# Mutating a minibinder against a Parashewanella nucleotidyltransferase domain

The target is a nucleotidyltransferase domain-containing protein from Parashewanella.

Target sequence: MNDFGLTHSQLSFVISSLSDNSRIESAWFFGSRATNSFKDGSDLDIALTGSGLSEKDVSDLKEIFELSTFPYRVDIVIKEKITNEKLLAQIENEGVKVLSN

Starting binder: QSKEEQIKLMEQSLNFLDELFDENKSKLSSEKIEELLIIFKIMKKIFREAFKAEDPDGYVIELFKLMQEFLEILKSVQ

The two are predicted to dock like this:
């Protein structure tokens, strides 16, 4: 099972925080933790899908992680709002689905 | 110690405190939880700055001082 370089409790915390937002239809880890190329201290990169998602959802989620003992920076993007085709391809090629609401 | 080793030590310290907080938070008042989370937020900021720095030595020292403060607060409510 891929743990993305997170402890079991850290992974559970991230997933439960995401699942608490009903506007999220799916969540995907991508970037270095999804490809197992991360270094000590690497960010956690998350892509979200959901037609009702807004930048407020992103900022609220980032605040949850910042006000916790989760030690890593979390970068969050809304897949439907991405116009950069290289970033979209990265998510599609590397993304590991961790939540389906 | 190399920068890589210093970053690893800082990461290990944060992971240790994360686990310890998680194990103990049900026994803590909301005031103590808030106090611990403020300290941890500062530690995370130091960690991010250390990651960017050529020489994180001063950041490692500051992080360990905050870790000791964190542990003292946990101990005071046990």
């Amino acid at each position: 099972m891929n743990d993305f370089g997170l402890t079991h409790s850290q992974l559970s915390f991230v997933i439960s925080s995401l699942s608490d937002n009903s506007r999220i239809e799916s969540a995907w880890f991508f970037g270095s933790r999804a490809t197992n190329s991360f270094k000590d201290g690497s960010d956690l990169d998350i892509a979200l899908t959901g037609s009702g998602l807004s930048e407020k959802d992103v900022s609220d989620l980032k605040e949850i992680f910042e006000l916790s003992t989760f030690p890593y920076r979390v970068d969050i993007v809304i897949k439907e709002k991405i116009t950069n085709e290289k970033l979209l391809a990265q998510i599609e090629n590397e993304g590991v689905k961790v939540l389906s609401n | 110690q190399s920068k890589e080793e210093q970053i690893k030590l800082m990461e290990q310290s944060l992971n240790f405190l994360d686990e310890l907080f998680d194990e103990n938070k049900s026994k803590l008042s909301s005031e103590k939880i808030e106090e611990l989370l403020i300290i941890f937020k500062i530690m995370k900021k130091i960690f991010r700055e250390a990651f960017k720095a050529e020489d994180p030595d001063g950041y490692v020292i500051e992080l360990f001082k905050l870790m000791q403060e964190f542990l003292e607060i946990l101990k005071s409510v046990q």

All structures and binding outcomes here come from computation, and none has been measured.

## Helix 2 and the region around target Glu66

Problem: The starting binder is the first template, the design to beat. How does it fare with Glu4Val in helix 1 and Arg48Gln and Phe51His in helix 2?

Solution: It becomes a far poorer predicted binder, with no reliable placement on the target. Arg48 in the template forms a salt bridge with target Glu66 and lies against target Arg73, while Glu4 and Phe51 only graze target Asp40. Losing the salt bridge is a plausible cause, though not an isolated one.

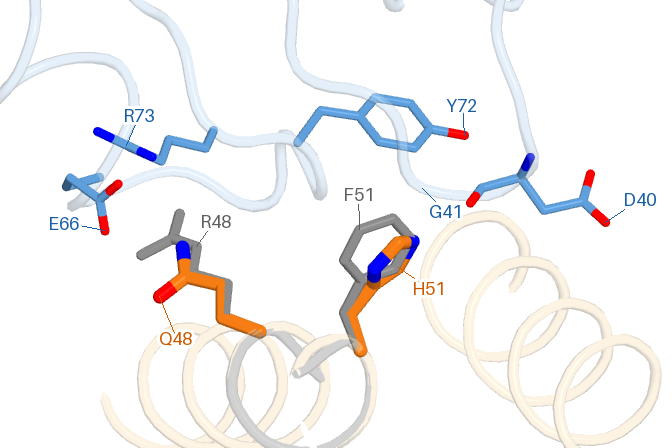
Arg48Gln and Phe51His are overlaid on the template pose near target Asp40, Glu66 and Arg73, with old side chains gray, new ones orange and target residues blue. Here and below, any dashes link polar atoms that lie close in one sampled model; a bond that most other predictions lack is treated as absent in the text.

Problem: What do Asp18Thr, Lys41Trp and Lys44Phe do to the binder?

Solution: They give a much poorer predicted binder that cannot be docked confidently. The template's Lys44 hydrogen-bonds to the backbone of target Phe65, Glu66, Ser68 and Phe70, which a phenyl ring cannot do. Asp18, in helix 1, bonds to target Gln10 and Thr69 and may also matter, whereas Lys41 hardly reaches the target.

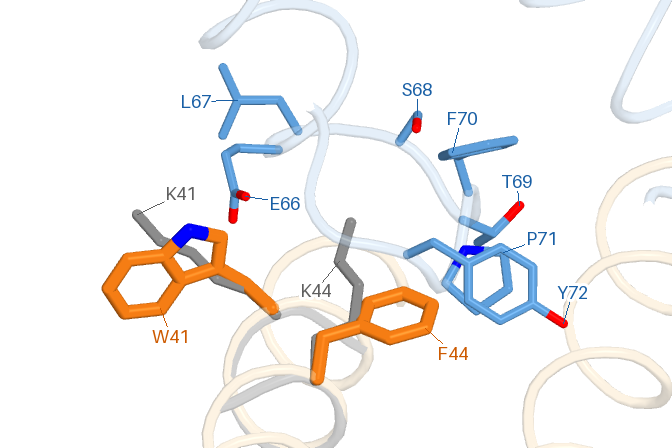
Lys44Phe and Lys41Trp are overlaid on the template pose beside target Glu66 through Tyr72.

## Helix 1 opposite target Asp40, Gly41 and Tyr72

Problem: What follows from Glu11Asp and Phe21Leu in helix 1, with Leu37Gln in helix 2?

Solution: The variant is a far poorer predicted binder, and its pose is uncertain. Glu11 hydrogen-bonds to target Tyr72 and the backbone of target Gly41, which the shorter aspartate may not reach. Phe21 and Leu37, resting on target Thr69 and Ser68 respectively, could share the blame.

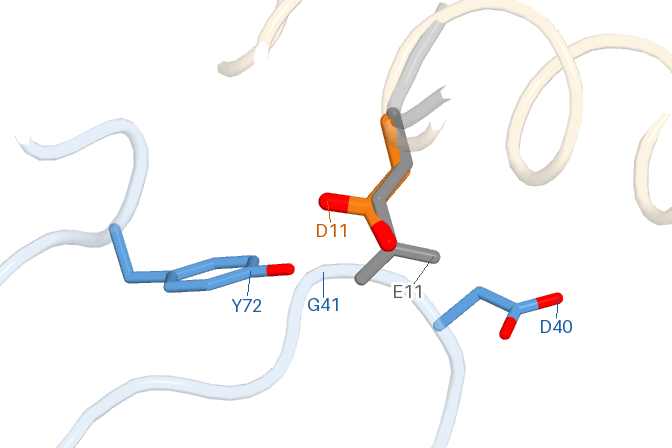
Glu11Asp is overlaid on the template pose near target Asp40, Gly41 and Tyr72.

Problem: How does the binder respond to Glu11Arg, Leu14Ile and Leu37Gly?

Solution: It is a much poorer predicted binder, with no convincing complex. Glu11 sits near the like-charged target Asp40, yet reversing its charge does not rescue this combination. Isoleucine reshapes a side chain that meets target Pro71, and glycine removes the one against target Ser68, possibly loosening helix 2.

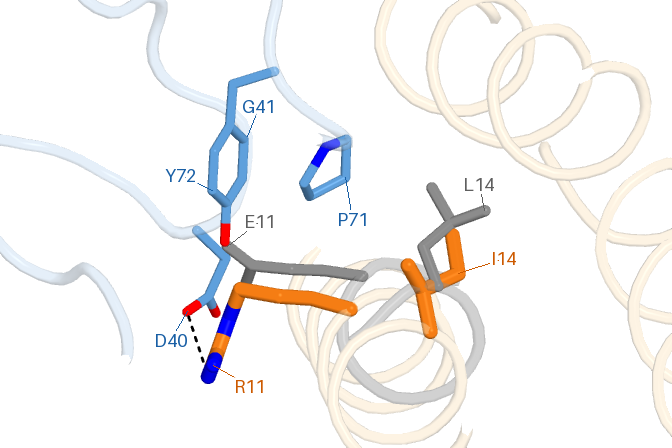
Glu11Arg and Leu14Ile appear with target Asp40, Gly41, Pro71 and Tyr72.

Problem: What about Glu11Trp with Asp18Gln?

Solution: This pair yields a far poorer predicted binder without a dependable pose. Tryptophan may be too bulky beside target Gly41 and Tyr72, or glutamine may fail to reproduce Asp18's bonds to target Gln10 and Thr69.

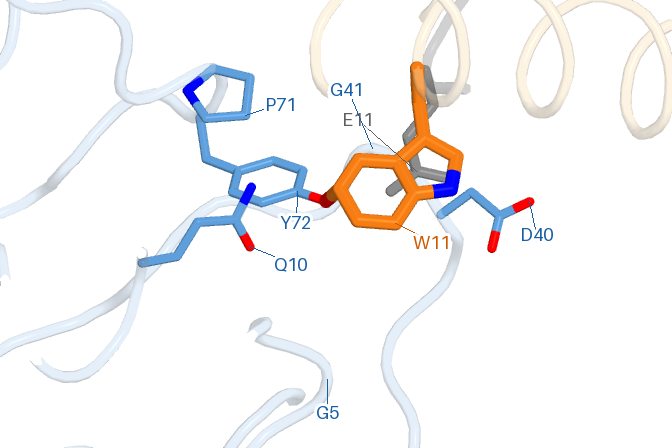
Glu11Trp is shown near target Gln10, Asp40, Gly41 and Tyr72.

Problem: And Glu11Met with Phe21Tyr?

Solution: The result is a better predicted binder, and it becomes the template. Met11 gives up glutamate's hydrogen bonds and nestles against target Gly41, Pro71 and Tyr72, while Tyr21 keeps the contact with target Thr69. Binder Phe40 gains contact with target Pro71, and binder Ile7 leaves target Asp40. A flexible, neutral side chain probably suits this spot by packing without repelling Asp40, although Tyr21 may contribute too.

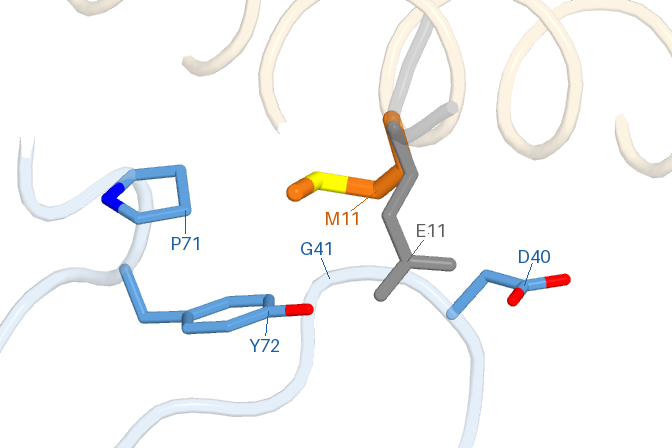
Glu11Met is shown among target Asp40, Gly41, Pro71 and Tyr72.

## Binder positions in and around the Pro71 site of the target

Problem: What is the effect of Lys45Gln in helix 2 and Leu71Ile in the binder's helix 3?

Solution: The variant is about as good a predicted binder as the template, which is retained. Neither position makes a lasting target contact before or after mutation.

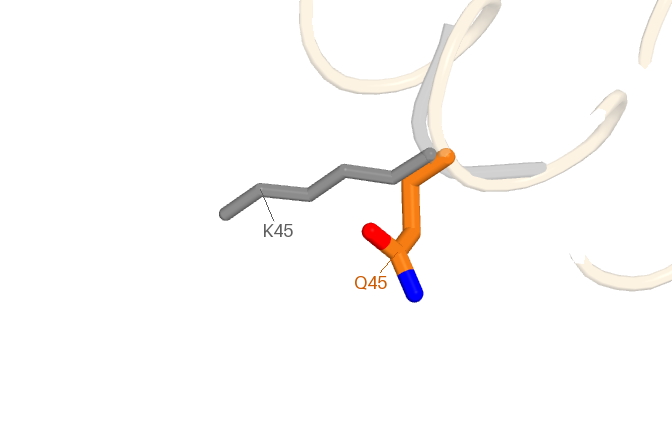
Lys45Gln is shown with no target residue close enough to draw.

Problem: How do Leu14Met, Asn15Gln and Phe51Leu fare together?

Solution: They make a poorer predicted binder. Met14 only brushes target Pro71, where leucine sits firmly. Gln15 preserves the hydrogen bonds to target Gln10 and Tyr72, and position 51 stays peripheral, so looser packing on the proline is a possible explanation.

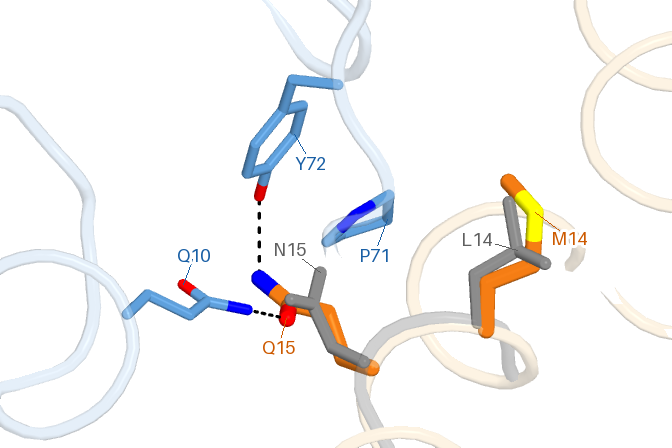
Asn15Gln and Leu14Met appear beside target Gln10, Pro71 and Tyr72.

Problem: What if Leu14Met is paired with Phe40Ile instead?

Solution: A far poorer predicted binder results, with no trustworthy pose. Phe40, in helix 2, covers target Thr69 and Pro71. The smaller, branched isoleucine may leave a gap there, compounding any loss at position 14.

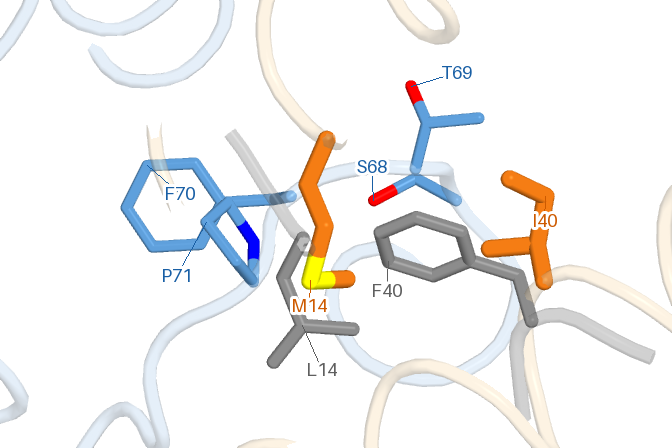
Phe40Ile and Leu14Met are shown with target Ser68 through Pro71.

Problem: What comes of Met11Lys, Phe40Glu and Lys44Phe?

Solution: This is a much poorer predicted binder, and its placement is unresolved. Charges replace Met11 and Phe40, both nonpolar partners of target Pro71, and Lys44's backbone-binding amino group disappears. Any of these could be responsible.

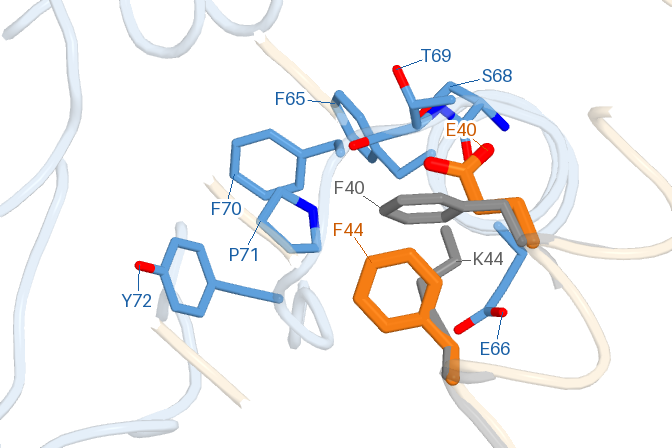
Lys44Phe and Phe40Glu are overlaid on the template pose near target Phe65, Glu66 and Ser68 through Tyr72.

## Helix 1 along target Ser9, Gln10 and Thr69

Problem: How does a trial of Asn15Arg, Asp22Asn and Ile38Ala turn out?

Solution: It produces a poorer predicted binder. Arg15 gains a salt bridge to target Asp40 and leans on target Tyr72, but loses Asn15's hydrogen bonds to target Gln10 and Tyr72. Binder Lys8 leaves Asp40, binder Lys41 meets target Leu67, and positions 22 and 38 make little or no contact. The new charge pair apparently does not repay the combined losses.

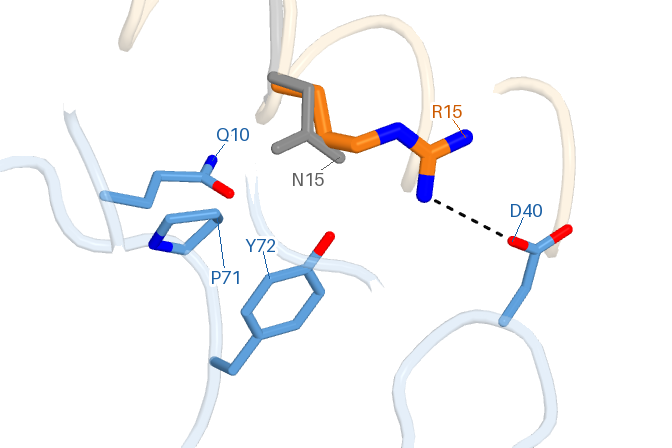
Asn15Arg is shown with target Gln10, Asp40, Pro71 and Tyr72.

Problem: What happens with Asp18Ser, Tyr21Phe and Leu37Ala?

Solution: The design becomes a far poorer predicted binder. Ser18 still bonds to target Thr69 but not Gln10, Ala37 loses target Ser68, and Phe21 stays on Thr69. Binder Met11 and Phe40 also lose target Pro71, and binder Asn15 its bond to target Tyr72. New contacts, including one from binder Glu19 to target Ser9, seem not to compensate.

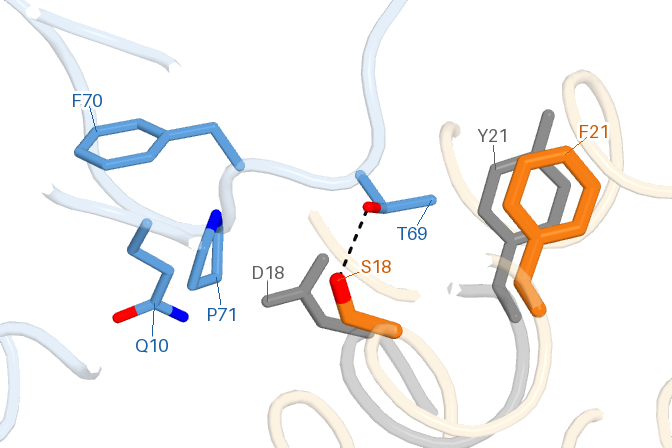
Asp18Ser and Tyr21Phe appear near target Gln10, Thr69, Phe70 and Pro71.

Problem: Where do Asn15Gln, Lys32Asp and Phe47Tyr lead?

Solution: They give a better predicted binder, and all three enter the template. Gln15 keeps the bond to target Tyr72 and trades target Gln10 for Asp40. Position 32 stays off the interface, and Tyr47 only skims target Gly41, where phenylalanine packs. Binder Asp18 gains target Pro71 and binder Asp22 bonds to target Ser9, while binder Lys8 and Met11 lose Asp40 and Pro71 respectively. Glutamine's reach may help, but it also appears in an earlier, poorer variant and cannot take sole credit.

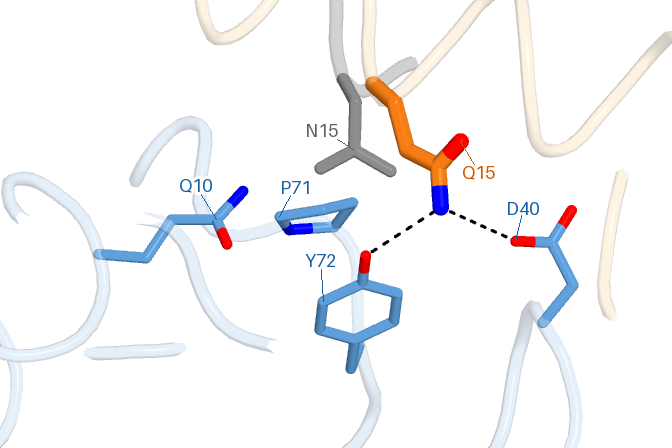
Asn15Gln is shown with target Gln10, Asp40, Pro71 and Tyr72.

## Helix 2 along target Phe65 to Arg73

Problem: How does this template respond to Asp22Glu and Lys44Gln?

Solution: It turns into a much poorer predicted binder. Gln44 bonds to the backbone of target Phe70 and Pro71, but lacks lysine's bonds to target Phe65, Glu66 and Ser68. Glu22 loses the bond to target Ser9, and binder Gln15 and Arg48 lose their links to target Asp40 and Glu66. A neutral amide probably gathers backbone carbonyls less well than a charged amino group.

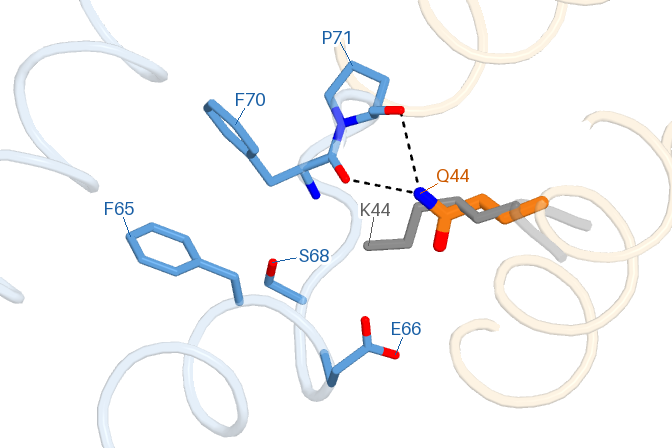
Lys44Gln appears with target Phe65, Glu66, Ser68, Phe70 and Pro71.

Problem: What do Leu14Asp, Phe40Leu and Arg48His bring?

Solution: The outcome is a far poorer predicted binder with no settled pose. Aspartate puts a charge where Leu14 lightly touches target Pro71, and leucine offers that proline less surface than Phe40. Histidine, short and mostly neutral, is unlikely to keep Arg48's salt bridge with target Glu66.

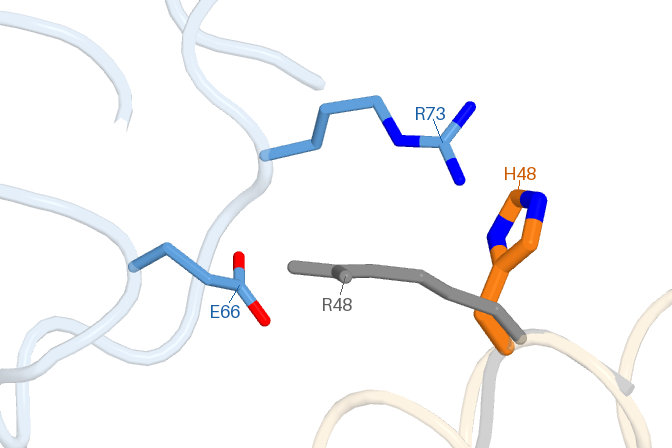
Arg48His is overlaid on the template pose beside target Glu66 and Arg73.

Problem: How do Met11Arg, Leu37Asn and Lys44Leu compare with the template?

Solution: They make a much poorer predicted binder that cannot be placed reliably. Polar side chains replace Met11, against target Asp40, Gly41 and Tyr72, and Leu37, against target Leu67 and Ser68. Leucine also cannot supply Lys44's hydrogen bonds, so several causes are plausible.

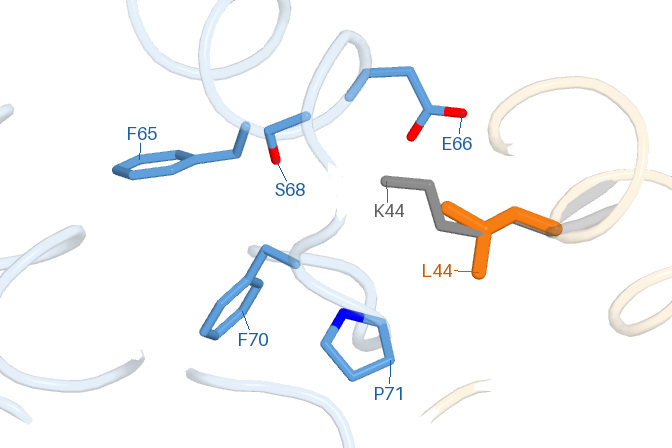
Lys44Leu is overlaid on the template pose near target Phe65, Glu66, Ser68, Phe70 and Pro71.

Problem: What results from Leu14Phe, Phe40Gly and Tyr47Glu?

Solution: The variant is a far poorer predicted binder, lacking a credible docked structure. Glycine removes the ring covering target Thr69 and Pro71 and may destabilize the helix. Leu14 and Tyr47 have only glancing target contacts, but replacing them could disturb the binder's own packing.

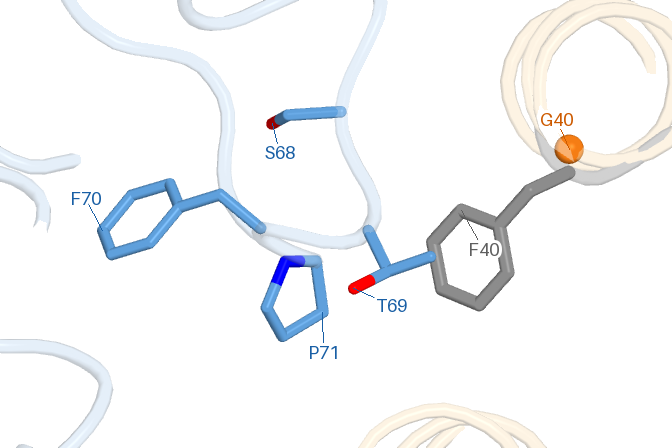
Phe40Gly is overlaid on the template pose beside target Ser68 through Pro71.

## The whole interface

The best design carries Glu11Met, Asn15Gln, Phe21Tyr, Lys32Asp and Phe47Tyr, and is a far better predicted binder than the start, with a confidently modelled interface.

Final binder: QSKEEQIKLMMQSLQFLDELYDENKSKLSSEDIEELLIIFKIMKKIYREAFKAEDPDGYVIELFKLMQEFLEILKSVQ

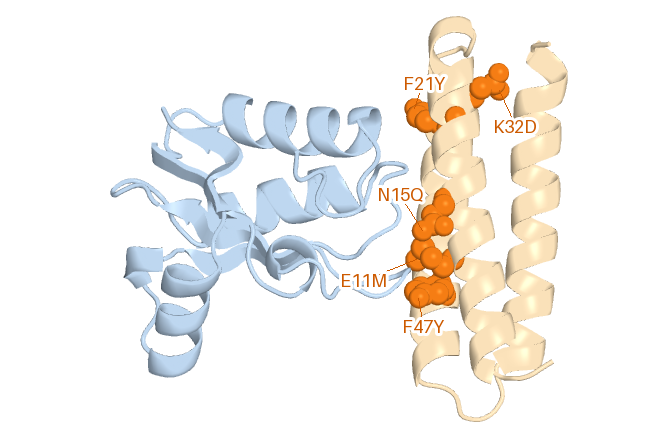
The final complex shows the target in pale blue, the binder in pale orange and the mutated side chains as orange spheres.

The predictions favor a binder that grips the target loop from Leu67 to Arg73 with both helices, although grouped mutations leave each position's role an inference. On helix 2, they favor Lys44 for the target backbone, Arg48 for target Glu66, aromatic Phe40 over target Thr69 and Pro71, and nonpolar Leu37 against target Leu67 and Ser68.

On helix 1, they favor neutral, flexible Met11 beside target Asp40, Gly41 and Tyr72, leucine at 14, and an amide at 15 to bond with Tyr72. Asp18 suits target Gln10 and Thr69, Tyr21 rests on Thr69, and Asp22 reaches target Ser9. The predictions argue against replacing Lys44 or Arg48, shrinking positions 18, 37 or 40, and placing a charged or very bulky side chain at 11.